Sequence changes in a nanobody modelled against a Nocardioides winged helix-turn-helix protein

Target, a winged helix-turn-helix domain-containing protein from Nocardioides (possibly a single domain of it): MDGVDPFDGHVWTLASGGDGILEVNAVRFDPATCRVWVDLEERPRLPPKQARMLGYLMANAGRVVSREELMLRVWRHRTWTSTKTVDVHVQWLRRSLGDTAEPRRFLTTVWGRGYRFELGTAPTTATAP

Starting nanobody (VHH): QVQLQESGGGLVQAGGSLRLSCAASGTLDDFLVTGWYRQAPGKERELVAGILLNNLANYADSVKSRFTISRDNAKNTVYLQMNSLKPEDTAVYYCAALDVLTLRWDYWGQGTQVTVSS

Co-folded model of the target and the binder:
Amino acid sequence: MDGVDPFDGHVWTLASGGDGILEVNAVRFDPATCRVWVDLEERPRLPPKQARMLGYLMANAGRVVSREELMLRVWRHRTWTSTKTVDVHVQWLRRSLGDTAEPRRFLTTVWGRGYRFELGTAPTTATAP
Amino acid sequence: QVQLQESGGGLVQAGGSLRLSCAASGTLDDFLVTGWYRQAPGKERELVAGILLNNLANYADSVKSRFTISRDNAKNTVYLQMNSLKPEDTAVYYCAALDVLTLRWDYWGQGTQVTVSS
């Protein structure tokens, strides 16, 4: 079966002046500047924690990331009494991306497990050489 | 503090192959991207290959189809297989990593020389 890779191998780009720019689904994110675009339209620059969390989730797109993993990898907390700060930051990140209505386009809650950045169904338009 | 150490550079004839390794002293999961930069004399550093946490990779146009990046999380090691080498691939190759927290390329190896003779 000749299945077509829905992202055609372009989940991030190498660009002059913008090394390590991530592109997943309809989101383009530049870690160096914390600039983000949704559907090729630039949105306000992300605050630092939202940027870190977005980068981590996009780099793990398609995989469910637990709240505990986010605490360890984004917050660098090895022990905690609550993971509620993760939920709050996901809510803020959803607002920043315009991902505020169900069904979510980008940031899905996988109940009982964590969060997933959705791979989407087609490559973004930012794949030009 | 995490350190990156390259190995596998050397002198090779045009058309030949080399495999570079980059061993990290800690987990690769702390990096959004792990990859390879190169710098030829008198040129700026350029990112030639990078690999994400979900193992998706991308390449500079100049090395596409000839270079392959891969990673082995159990060994905390990233590899660059370089095939069909050309004299213009001659450079110092640096392993580098983009830190999850700072969102900058904060981690760099010492570099390994690759020289491709015609």

Residues were numbered sequentially along each chain, without an antibody numbering scheme. The site combined a largely nonpolar surface (target V11, W12, L14, L22, P31 and the helical stretch from A51 to N60) with a basic region formed by target R52, R73 and R76. In the starting model, binder D29 and D30 of CDR1 formed salt bridges with target R73, and binder L32 lay against target G55 and Y56. CDR2 covered target W12, A59 and N60, while CDR3 reached target P31, R52, Y56, V74 and R76.

All structures and binding effects described here were computed, and none was measured. Each design was compared with the parent sequence, meaning the best one found up to that point. Changes always refer to the binder.

(1) N58L/L101D was strongly disfavored by the calculation. In the parent, N58 of CDR2 rested on target W12 and hydrogen-bonded to its backbone, while L101 of CDR3 lay against target V74 and R76. The variant could not be placed reliably on the target. Leucine cannot make the side-chain hydrogen bond, and aspartate offers little nonpolar surface despite a charge suited to nearby arginines, so either change could have been responsible.

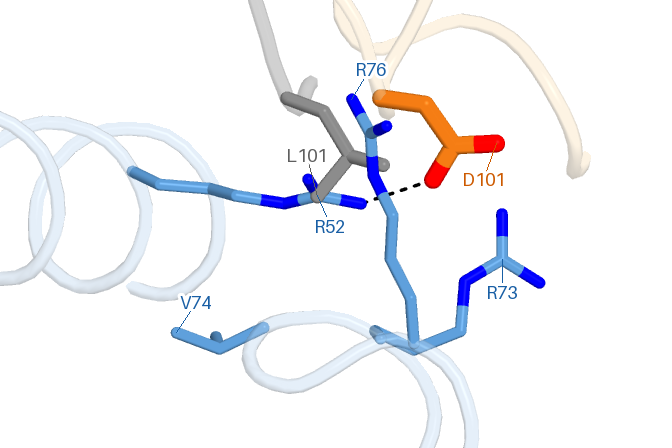
L101D near target R52, R73, V74 and R76, with the old side chain in gray, the new one in orange and target residues in blue. Here and below, any dashes link polar atoms that lie close in one sampled model; the text follows the consensus of the predictions, so the two can differ.

(2) L103Y came out far behind in the prediction. L103 of CDR3 had fitted among target P31, A51 and R52, and with tyrosine there the model found no dependable binding arrangement. As this was the only change, the position appeared sensitive, probably because the space accommodated leucine but not a longer, rigid ring with a polar tip.

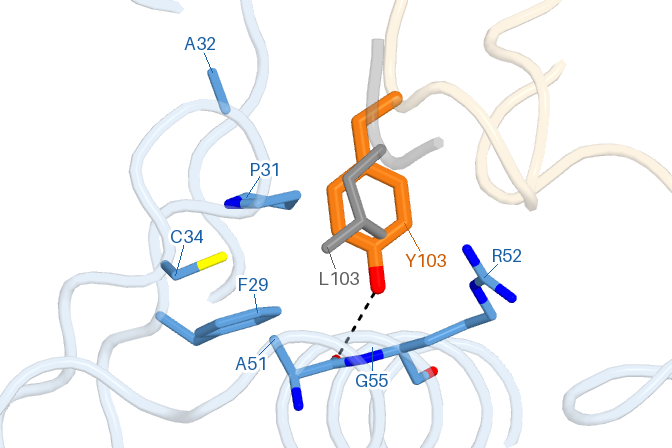
L103Y among target F29, P31, A51, R52 and G55.

(3) With L52V/N54S/N58L, all in CDR2, predicted binding was reduced. The shorter V52 still met target A59 but no longer reached W12. S54 kept the backbone hydrogen bond to target A59, but bonded to the backbone of A59 where asparagine had reached that of A61. L58 stayed against target W12 without hydrogen-bonding to it. These losses plausibly added up, although their separate costs were unknown.

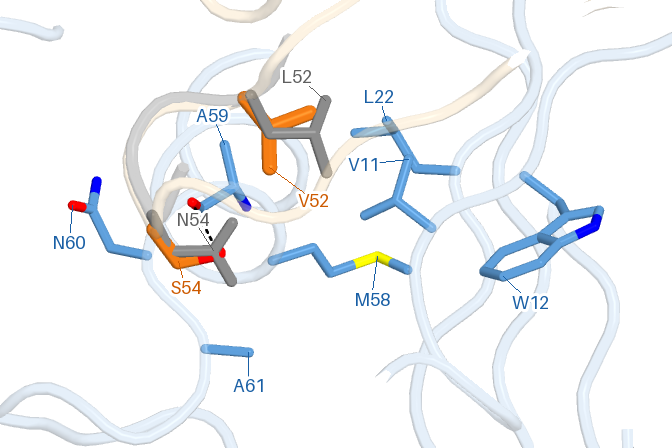
N54S and L52V beside target W12, A59, N60 and A61.

(4) G50W/N54G/V100F was heavily disfavored by the calculation, and no reliable complex emerged. G50 of CDR2 had only grazed target W12, N54 had hydrogen-bonded to target A59 and A61, and V100 of CDR3 had rested on target Y56. The two new aromatic rings may have crowded the interface, while glycine removed a polar side chain and may have loosened CDR2.

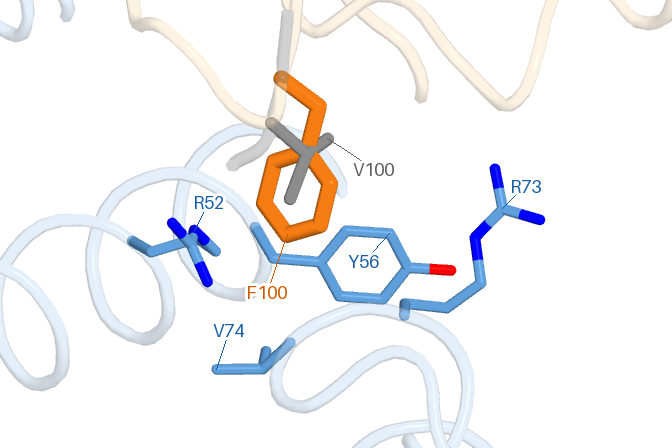
V100F near target R52, Y56, R73 and V74.

(5) For L32I/L53M/N54F, predicted binding was greatly reduced. L32 of CDR1 and L53 of CDR2 had flanked target Y56, and N54 had held the end of the same helix at target A59 to A61. The variant's position on the target was uncertain. The first two changes preserved nonpolar character, so replacing a hydrogen-bonding amide with a bulky ring was a reasonable suspect, though it was not tested alone.

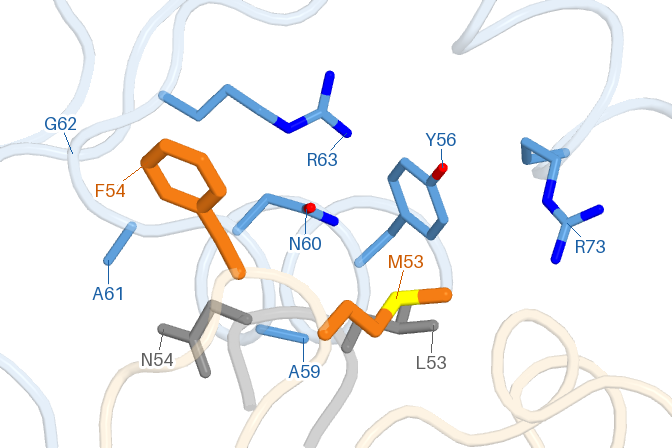
N54F and L53M beside target Y56, A59, N60 and A61.

(6) L53G/L101I came out ahead in the prediction and became the parent sequence. Glycine gave up the leucine's contacts with target Y56, A59 and N60, but formed a backbone-to-backbone hydrogen bond with A59, perhaps because the loop could now approach the helix more closely. I101 retained the backbone hydrogen bond to target R52 and the contacts with V74 and R76, and also leaned against R52. Binder D29 additionally settled against target R73. Neither change could be credited alone.

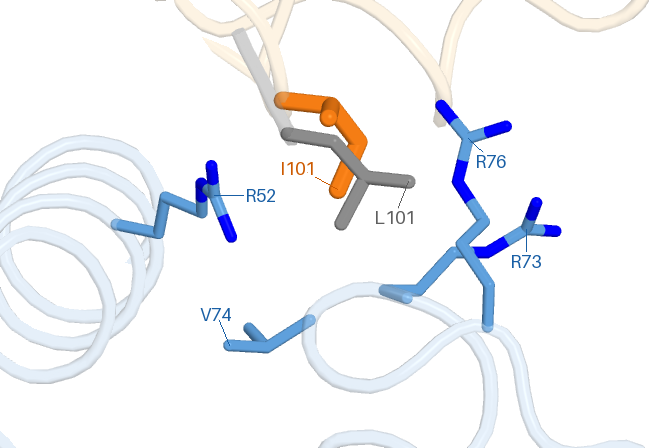
L101I among target R52, R73, V74 and R76.

(7) Y59F/D99L/I101A fell far behind in the prediction. A101 kept its backbone hydrogen bond and touched target R76, but lost the nonpolar contacts with R52 and V74, the latter now met by binder V100. Position 59 in CDR2 remained peripheral, and L99 in CDR3 made no lasting contact where aspartate had brushed target R76. Shortening residue 101 was the most visible loss, although removing a negative charge near arginine may also have mattered.

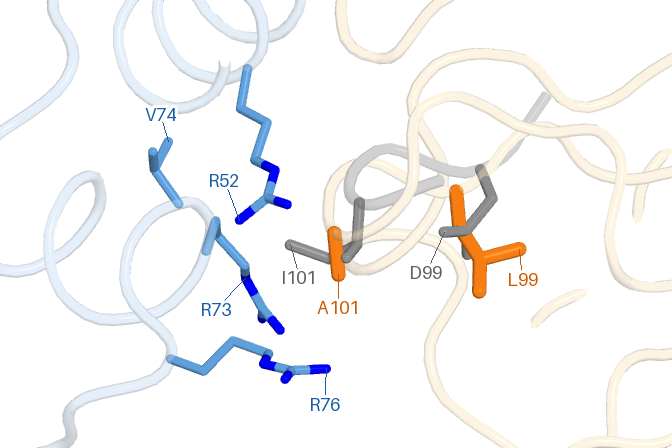
I101A and D99L near target R52, R73, V74 and R76.

(8) D30W reduced predicted binding sharply. The CDR1 aspartate had formed a salt bridge with target R73, whereas tryptophan only skimmed R73 and R76. Framework residue Y37 of the binder also lost its close contact with target D19. In this parent, an ion pair appeared to have been surrendered with little gained in return.

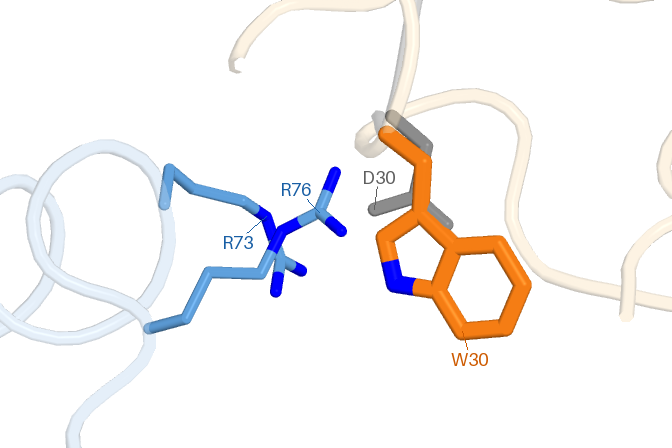
D30W beside target R73 and R76.

(9) V33I was favored by the calculation and was carried forward. In the parent, this CDR1 valine made only marginal contact with target L22, while isoleucine sat against target W12, G20 and L22. The extra methylene group probably filled a small nonpolar gap while preserving the branched shape of valine. With no accompanying change, the gain could be assigned to this position.

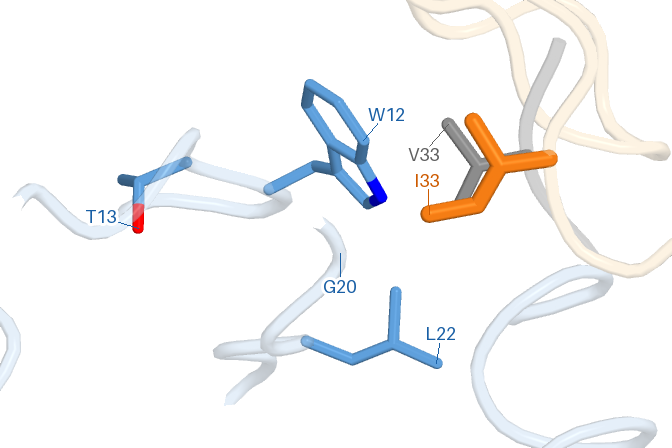
V33I among target W12, T13, G20 and L22.

(10) G53E/D99A was strongly disfavored in the prediction. E53 touched target Y56 and N60, but the backbone hydrogen bond that glycine had made with A59 disappeared. D99, which in this parent formed a salt bridge with target R76, became an alanine with no persistent contact. Binder D30 picked up a salt bridge with R76, evidently without making up the difference. Either lost interaction could have contributed.

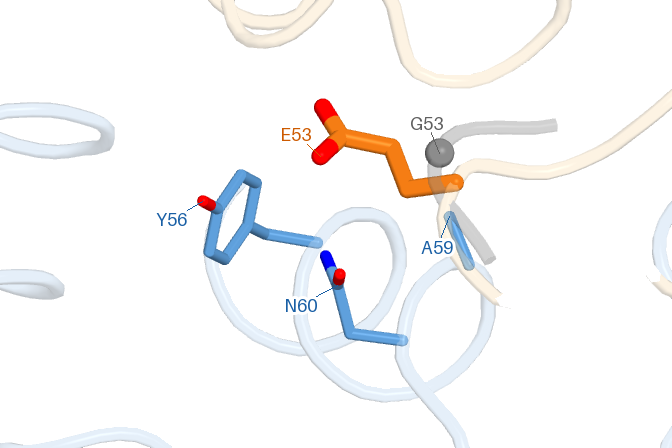
G53E beside target Y56, A59 and N60.

(11) T27S/I101L left predicted binding essentially unchanged, and the parent was retained. S27 in CDR1 hydrogen-bonded to target R73, which threonine had scarcely reached. L101 kept its backbone hydrogen bond to target R52 and its contacts with V74 and R76, but no longer leaned on R52. Binder L32 gained contact with target P31, and binder G50 a backbone hydrogen bond to W12. Unless the changes offset each other, leucine and isoleucine served similarly, hinting that glycine mattered more in design 6.

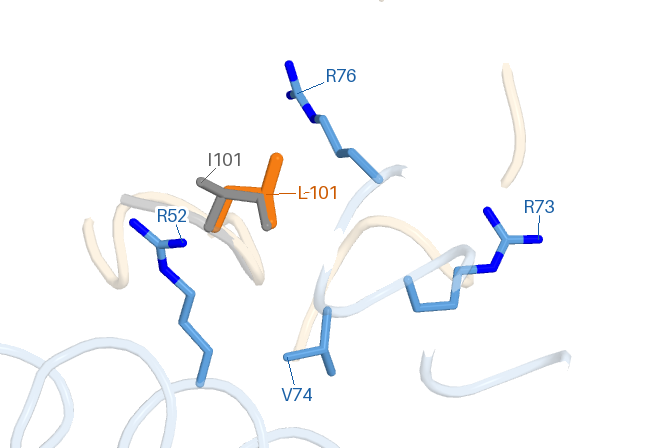
I101L among target R52, R73, V74 and R76.

(12) The calculation placed L52S/G53N/N58I far behind the parent. S52 hydrogen-bonded to the backbone of target A59 but left W12, N53 lost the backbone bond made by glycine, and I58 touched target W12 without bonding to it. Elsewhere, binder Y37 lost its hydrogen bond to target D19, and contacts of binder D29 with R73 and I33 with G20 fell away. These wider losses suggested that altering CDR2 had disturbed the seating of the whole nanobody.

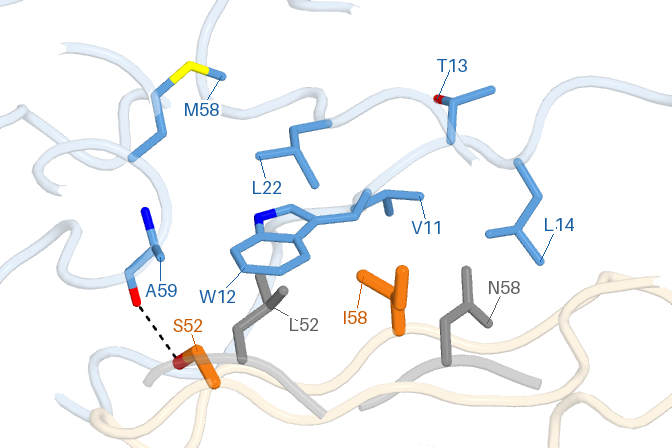
L52S and N58I near target V11, W12, L14 and A59.

(13) L56R came out about level in the prediction and was not adopted at this point. The CDR2 leucine had lain against target V11, whereas the longer arginine reached target F7 and L119. Binder I33 meanwhile lost contact with target W12. The position seemed tolerant, probably because arginine could use its aliphatic stem at the edge of the site while keeping its charge exposed.

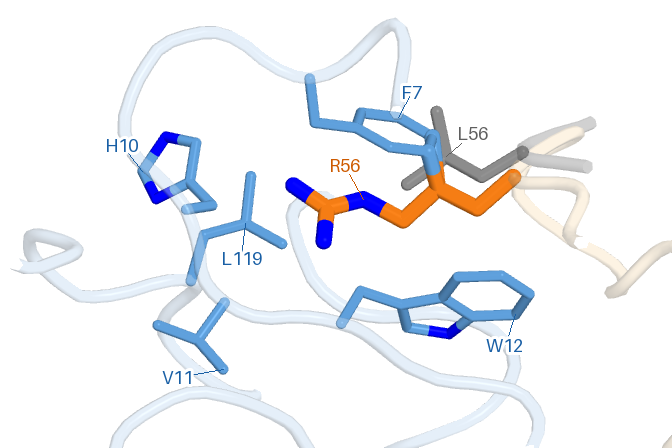
L56R near target F7, V11, W12 and L119.

(14) With D30W/L56R/D99Y, predicted binding was improved, and all three changes entered the parent sequence. W30 gave up the salt bridge with target R73 but now lay against L72, R73 and R76. R56 exchanged target V11 for L119, Y99 only brushed target R76 in place of a salt bridge, and binder I101 lost contact with V74. Tryptophan can lie favorably along arginine side chains, and it was better seated here than in design 8. Since D30W alone had been strongly disfavored and L56R alone neutral, the gain probably depended on context, such as Y99 or the I33 acquired since design 8. The contacts did not settle which.

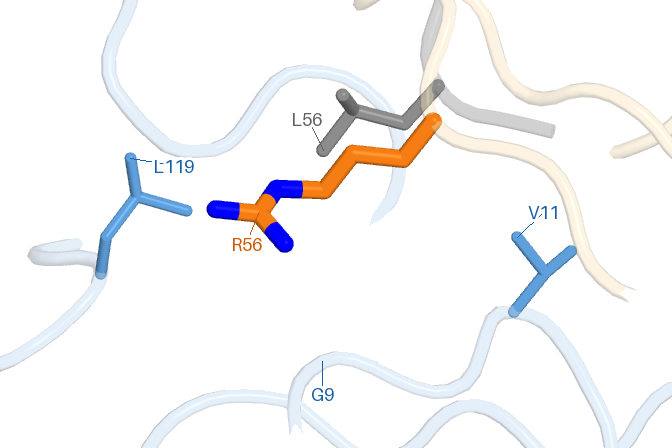
L56R near target G9, V11 and L119.

(15) G50Y/L98W was disfavored by a wide margin in the calculation. G50 had been just within reach of target W12, and L98 of CDR3 had rested on target P31. No trustworthy arrangement was obtained for the variant. As in design 4, a large ring at position 50 may have lacked room, but the tryptophan at 98 could equally have obstructed the interface.

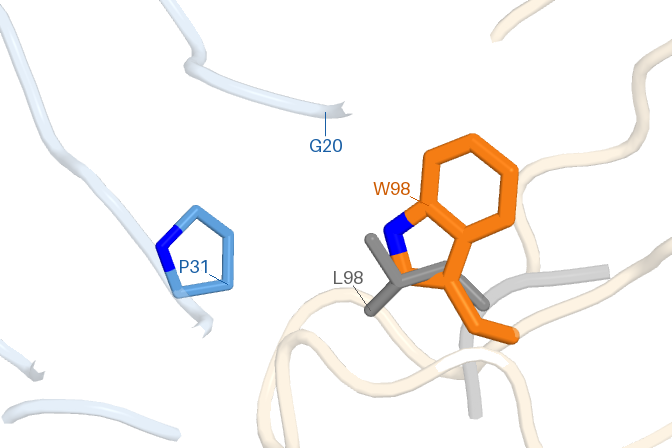
L98W near target G20 and P31, with the variant overlaid on the parent's pose.

(16) For L52Y/L103Y, predicted binding was much reduced, and the model could not place the nanobody with confidence. L52 had contacted target V11 and A59, and L103 target P31, A51 and R52. L103Y had produced the same result by itself in design 2, so it may have been sufficient here, leaving the effect of L52Y undetermined.

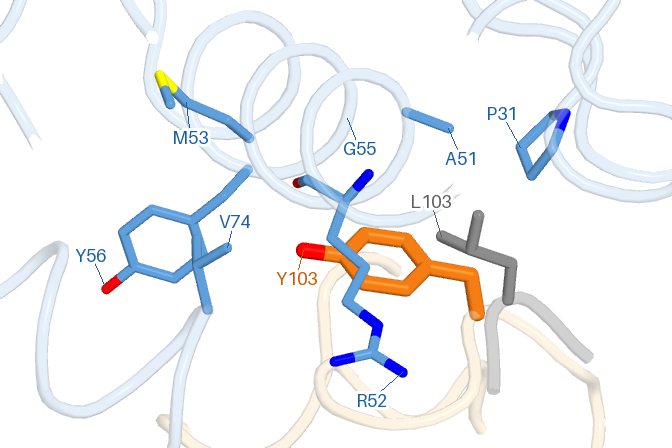
L103Y near target P31, A51, R52 and Y56, with the variant overlaid on the parent's pose.

Design 14 was the best overall. It carried D30W/V33I/L53G/L56R/D99Y/L101I, came out far ahead of the starting nanobody in the prediction, and had a confidently modelled interface.

Final sequence: QVQLQESGGGLVQAGGSLRLSCAASGTLDWFLITGWYRQAPGKERELVAGILGNNRANYADSVKSRFTISRDNAKNTVYLQMNSLKPEDTAVYYCAALYVITLRWDYWGQGTQVTVSS

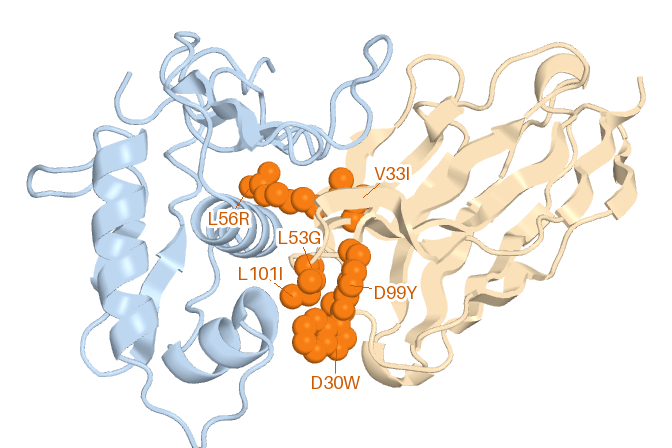
The final complex, with the target in pale blue, the binder in pale orange and side chains that differ from the start as orange spheres.

Taken together, the predictions favored medium-sized aliphatic side chains across the nonpolar surface. These were binder I33 at target W12, G20 and L22, L103 at P31, A51 and R52, and leucine or isoleucine at 101 beside R52 and R76. Binder L32, L52, L98 and V100 completed this surface, although none was varied alone. In CDR2, the favored arrangement had G53 and N54 hydrogen-bonded to the target backbone at the end of the helix (A59 and A61), and N58 bonded to the backbone of target W12. At the basic region, binder D29 kept its salt bridge with target R73, while position 56, at the edge of the site, accepted leucine or arginine.

The predictions argued most directly against tyrosine at 103, and against exchanging aspartate for tryptophan at 30 in isolation, since that change was favored only in combination. Designs that put aromatic rings at 50, 52, 54, 98 or 100, shortened residue 101, replaced N54 or N58, or restored a side chain at 53 also came out behind, though always with other changes present.